Designing a nanobody against a Nitrosomonas phosphopantetheine-binding protein

The nanobody covers a patch of helices and connecting loops on a phosphopantetheine-binding protein from Nitrosomonas sp. This surface mixes exposed hydrophobic side chains with polar and charged ones.

Target sequence: GKVDRKALPEPDMDAQCADRYVAPRTETEKKIAAIWADVLKLDKVGIYDNFFQLGGHSLLVMQIVSRIQAKFQTKLAVRTVFEAATVEALSKAVDIAQWAEKNDQFEIYHTEMDYEDIAI

Starting nanobody: QVQLVESGGGLVQPGGRLRLSCAASGFTFPILSMQWYRQSPGTERELVAAIIIIQGFIDYGDSVKGRFTISRDNAKTTVYLEMNSLKPEDTATYYCSAMDEEGEYWGRGTQVTVSS

Modelled complex:
């Protein structure tokens, strides 16, 4: 039998994995990717790219939190950026946060009405 | 009450070394990252080194790669910056920063001066 003709892994596998860009697919993903690209000074950001591997750090976290809160009119915890550190993951977290705020505003409205009914 | 206290700055000759420390206290939420920034007069604050604790990443500013090392103690209450092969261009006020889920906190800074 012949030796050594199939033993070596191809070096190109790591390069192919590292260079794969996946474009934003939803409106939330498009908006978040654009914010990241601007803050990080990049031409584009794929939805599976990690913010911190792209050069993100604490001052830039504060910038993206501020911009996302303004763009989506929702609160976003700093911790969420650290835990959901890809555009795809952060987009899901933003959608959940918007849903939660609608429910909290509904509960506040009901409490205000109950207050008037109970007075006196 | 959150406090970050830097120490270890001073005057050193080119090629010398210093070790900066930042003692963190008063955090009620888990610390997500700790970092060092520096600022020279007339410039914007720049990243020197960061530990992104929850993600397990360490990063350095381009001008300090290979010369500076950030580390953290086992109790996770103190972060260090080992500064080797210091150059006059490293002269700056060095600020410790830490983030938790509520935001970012800053120390008062410690001066590092590299001069003959």

All structures here are predicted, and each outcome is inferred from a computed assessment of the interface rather than measured. Residues are numbered sequentially along each chain, not by an antibody scheme. Mutations are always in the binder, and each step modifies the working design, the best so far.

1. I52H alters a CDR2 isoleucine lying against target F52 and F82, while S97Q lengthens a CDR3 serine that grazes target S58. The pair is strongly disfavored by the calculation and is dropped. No reliable pose emerges, so contacts cannot explain the result.

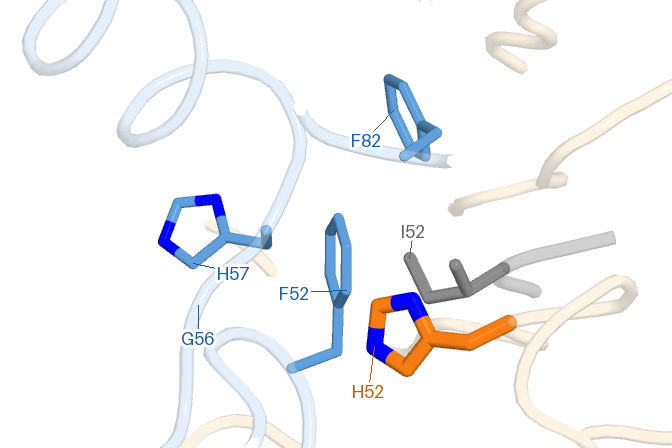
I52H, with the old side chain gray, the new one orange, and target F52, G56, H57 and F82 blue. Each close-up shows one of several predicted models, with close polar atoms joined by dashes; the text counts only contacts that most of the models share.

2. L32I changes a CDR1 leucine touching target R79 and F82, and F57Y adds a hydroxyl to a CDR2 ring resting on target Q53. Predicted affinity decreases sharply, and the starting design stays. Although both changes are conservative, the binder cannot be placed with confidence, leaving the cause unclear.

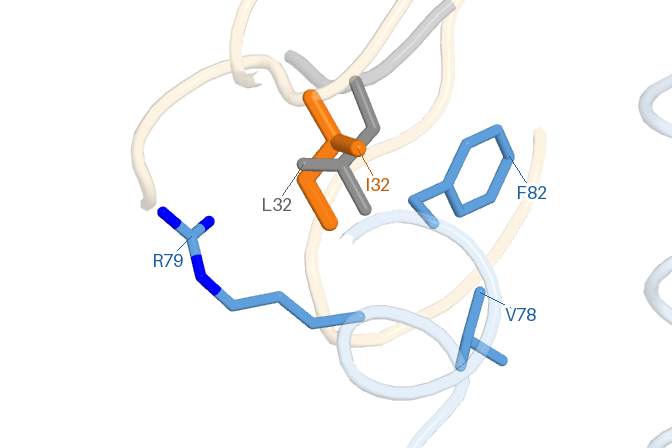
L32I beside target V78, R79 and F82.

3. Q35D in CDR1 and E104F in CDR3 replace residues that each touch and hydrogen-bond to target S58. The result is a large predicted gain, and both are kept. Binder D35 retains its bond, while F104 lies against target S58, L59 and M62. Binder S33 gains a hydrogen bond to the S58 side chain as binder Y37 loses one. A phenyl ring probably suits leucine and methionine better than a carboxylate does, though D35 may also contribute.

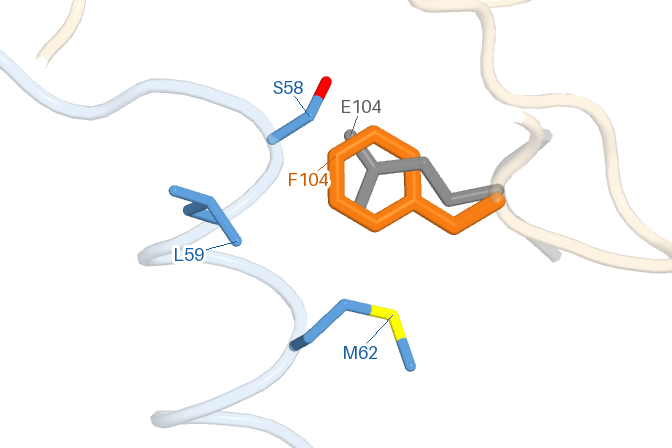
E104F near target S58, L59 and M62, with the old binder laid onto the new pose.

4. L32F enlarges the residue against target R79 and F82, and F57W enlarges the ring now touching target F52 and Q53. Together they are expected to help, and they join the working design. Binder F32 additionally reaches target V78, while W57 adds a hydrogen bond to the target F52 backbone. Broader hydrophobic coverage, the indole's donor nitrogen or both could be responsible.

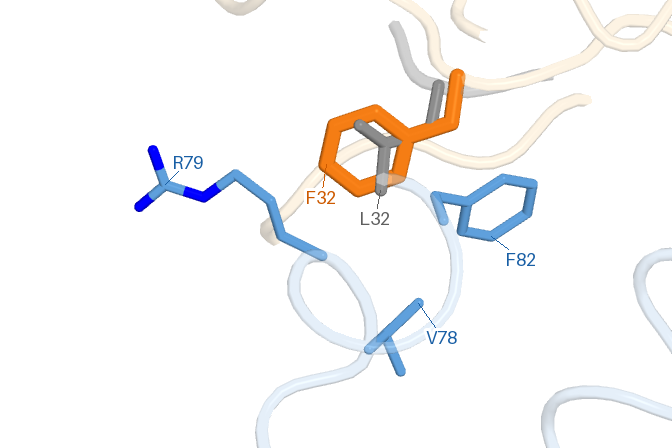
L32F beside target V78, R79 and F82.

5. I52L shifts a branch in the side chain against target F52 and F82, and F104G removes the ring covering target S58, L59 and M62. A large predicted loss follows, so neither is kept. The pose is too uncertain to interpret, although glycine would presumably leave that patch uncovered.

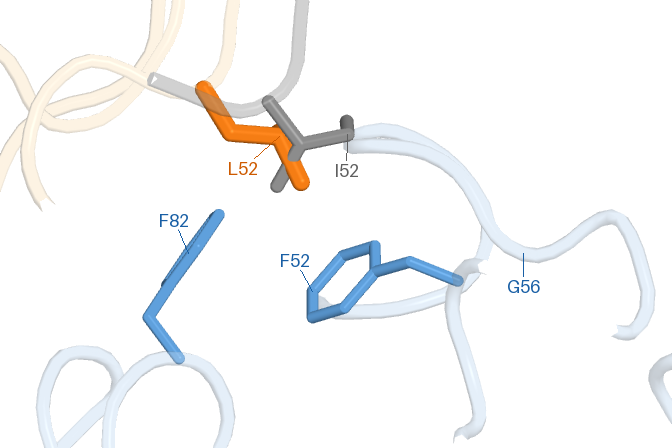
I52L near target F52, G56 and F82.

6. F32L reverts the ring against target V78, R79 and F82, while I52R puts a charge where isoleucine meets target F52 and F82. The combination is expected to hurt badly and is discarded. Binder L32 loses target V78, and R52 loses target F82. Other contacts change too, including a lost hydrogen bond from binder Q55 to target N50. Arginine probably fits poorly beside these nonpolar rings, and the reversion may add to the cost.

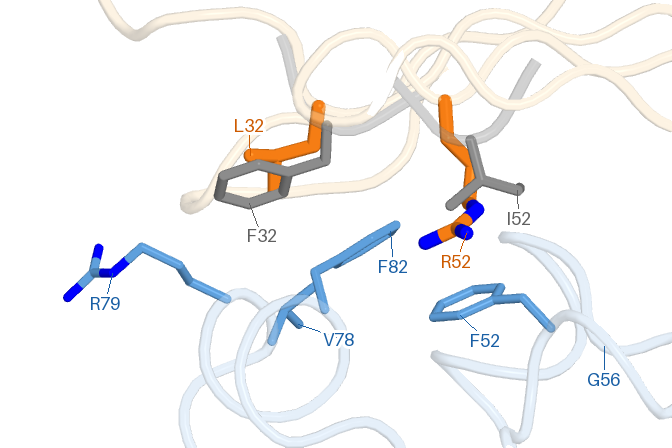
F32L and I52R with target F52, G56, V78, R79 and F82.

7. In CDR2, I54V trims a residue touching target F82 and E83, and D59S replaces an aspartate that only brushes target F52, G55 and G56. Predicted affinity increases, and both are carried forward. Binder V54 touches only target F82, and S59 just grazes target F52. These sparser contacts do not explain the improvement, though removing a charge at the interface's edge might.

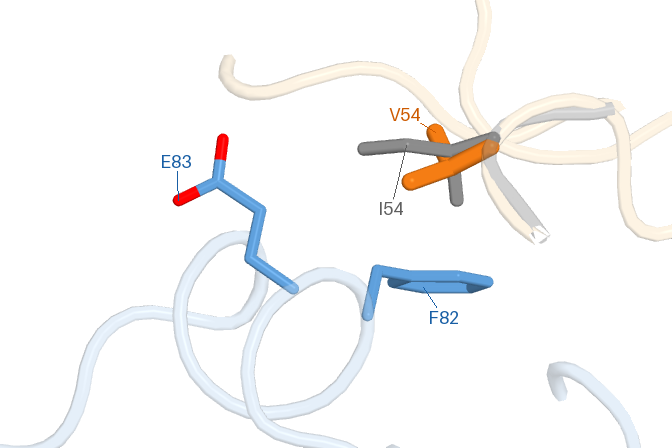
I54V beside target F82 and E83.

8. A50T enlarges a CDR2 alanine that scarcely reaches target H57, and F104Y adds a hydroxyl to the ring on target S58, L59 and M62. The calculation strongly disfavors this variant, which is set aside. Binder T50 now rests against target H57, and Y104 adds a hydrogen bond to the target L59 backbone. The extra contacts may come at the price of crowding or of stripping water from polar groups.

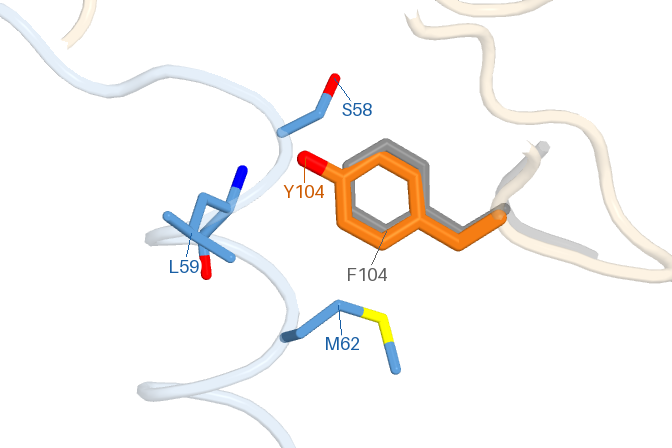
F104Y with target S58, L59 and M62.

9. I52L, at the contact with target F52 and F82, is paired with F104Y, over target S58, L59 and M62. This is expected to reduce affinity greatly, so the working design stands. Both residues keep their partners, and Y104 again bonds to the target L59 backbone. However, binder V54 loses target F82, and binder Q55 loses target N50 and F52. Leucine's different branching may disturb its CDR2 neighbors.

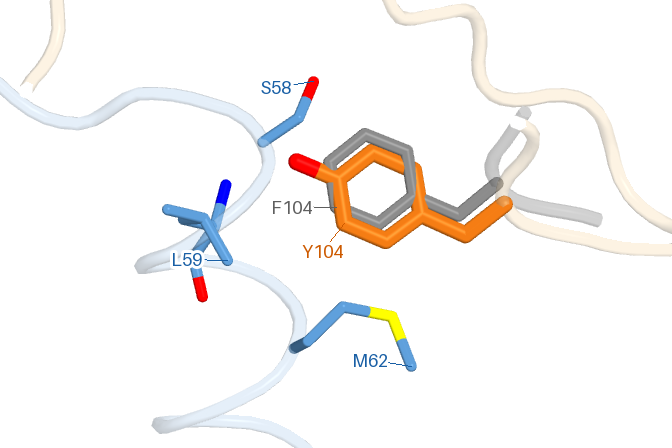
F104Y beside target S58, L59 and M62.

10. I52L again changes the residue against target F52 and F82, now with V54I extending the valine on target F82. Predicted affinity decreases steeply, and neither is retained. Binder L52 keeps both partners, but I54 has no consistent contact, and binder Q55 again loses target N50 and F52. Because earlier working designs accommodate I54, the repeated pattern casts suspicion on leucine without isolating it.

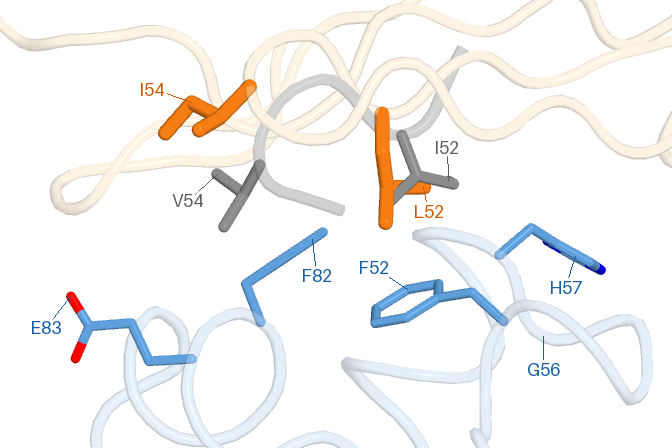
I52L and V54I with target F52, G56, H57, F82 and E83.

11. D35N neutralizes a hydrogen-bond partner of target S58, and M99F replaces a CDR3 methionine nestled among target S58, M62, V78 and F82. The outcome is a large predicted loss, and both are dropped. There is no dependable pose to inspect, but a rigid ring might not fit where flexible methionine does.

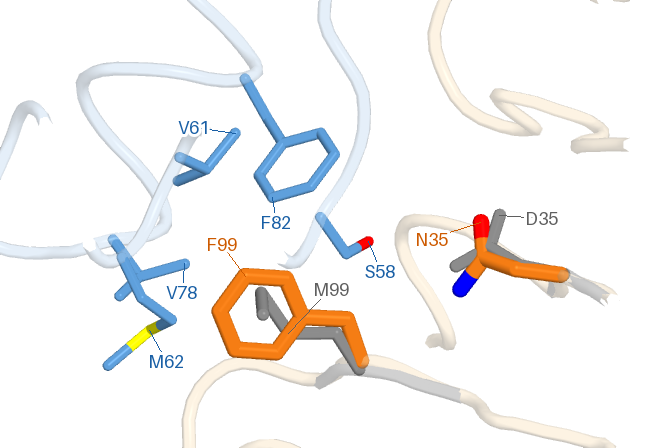
M99F and D35N near target S58, V61, M62, V78 and F82, with the variant laid onto the earlier design's pose.

12. F32Y adds a hydroxyl to the ring against target V78, R79 and F82, while V54A shortens the valine on target F82. These are expected to hurt substantially and are not kept. Binder Y32 loses target V78, and A54 makes no lasting contact. Binder Q55 and W57 lose their hydrogen bonds to target N50 and the F52 backbone, respectively. Alanine may be too small to keep CDR2 seated.

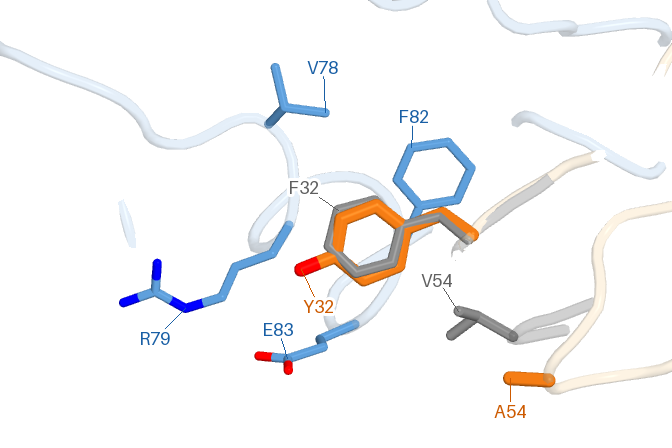
F32Y and V54A with target V78, R79, F82 and E83.

13. F32N swaps the ring on target V78, R79 and F82 for a small amide, and I52V shortens the residue against target F52 and F82. The pair is disfavored by the calculation, leaving the working design unchanged. The binder shifts: V52 keeps both partners, N32 retains only target F82, and neighboring CDR2 contacts rearrange. Reduced hydrophobic coverage is a plausible cause.

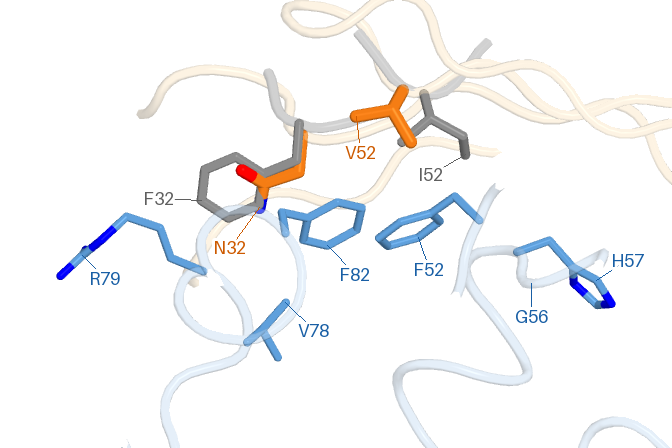
I52V and F32N with target F52, G56, H57, V78, R79 and F82.

14. E101D shortens a CDR3 glutamate salt-bridged to target R79, and F104E reverts the ring on target S58, L59 and M62. Predicted affinity decreases, so neither is adopted. The salt bridge survives, but binder E104 only hydrogen-bonds to target S58. Uncovering target L59 and M62 likely costs more than the restored polar contacts return.

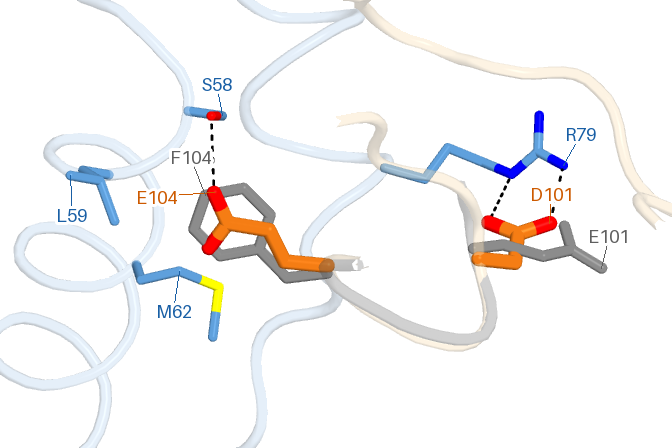
F104E and E101D with target S58, L59, M62 and R79.

15. D35T replaces the aspartate bonded to target S58, and F104Q replaces the ring over target S58, L59 and M62. They bring a large predicted loss and are discarded. In a shifted pose, binder T35 hardly reaches target S58, while Q104 bonds to that serine but abandons the hydrophobic contacts. Both losses probably matter.

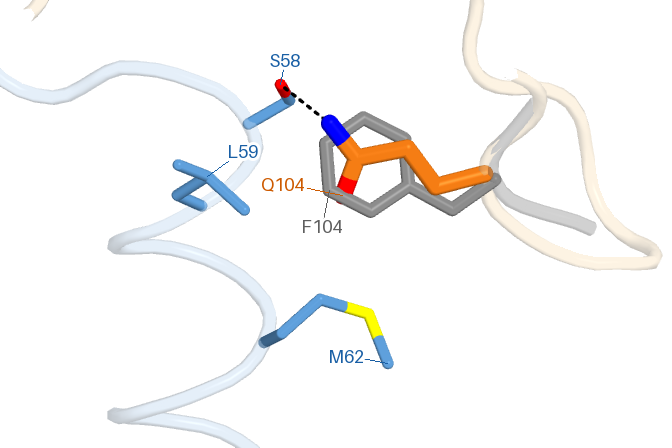
F104Q beside target S58, L59 and M62.

16. F32Y modifies the ring against target V78, R79 and F82, while W57R replaces the indole that touches target F52 and Q53 and bonds to the F52 backbone. The pair is expected to reduce affinity sharply and is dropped. Binder Y32 keeps its partners this time. R57 adds contact with target N50 but lacks the backbone bond, and binder E101 loses its salt bridge to target R79. These polar losses may explain the result, though the tyrosine hydroxyl could also be costly.

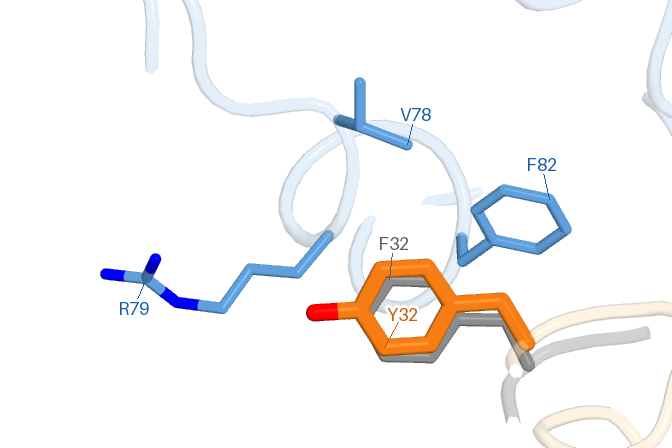
F32Y beside target V78, R79 and F82.

The best design overall comes from step 7. It carries L32F, Q35D, I54V, F57W, D59S and E104F, with a confidently modelled interface and a large predicted gain over the start.

Final nanobody: QVQLVESGGGLVQPGGRLRLSCAASGFTFPIFSMDWYRQSPGTERELVAAIIIVQGWISYGDSVKGRFTISRDNAKTTVYLEMNSLKPEDTATYYCSAMDEEGFYWGRGTQVTVSS

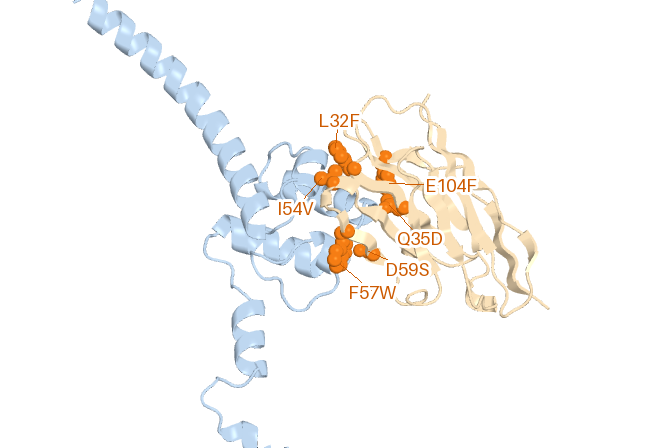
The final complex, with the target pale blue, the binder pale orange and side chains that differ from the start as orange spheres.

The predictions favor closely fitted hydrophobic side chains on this target, though mutations are always paired here, so individual preferences are inferences. In the binder, phenylalanine at 32 covers target V78, R79 and F82, and phenylalanine at 104 covers target L59 and M62. Binder I52, V54 and flexible M99 gather around target F82, while tryptophan at 57 offers target F52 both a broad ring and a hydrogen bond to its backbone.

Polar contacts complete the favored interface: binder S33 and D35 bond to target S58, binder Y37 to target H57, and binder Q55 to target N50, while acidic binder E101 pairs with target R79. The calculations disfavor variants that replace either phenylalanine, even with tyrosine, or change the size, branching or polarity of binder I52. They also argue against the combinations containing alanine at 54, arginine at 57, threonine at 50, phenylalanine at 99, or asparagine or threonine at 35.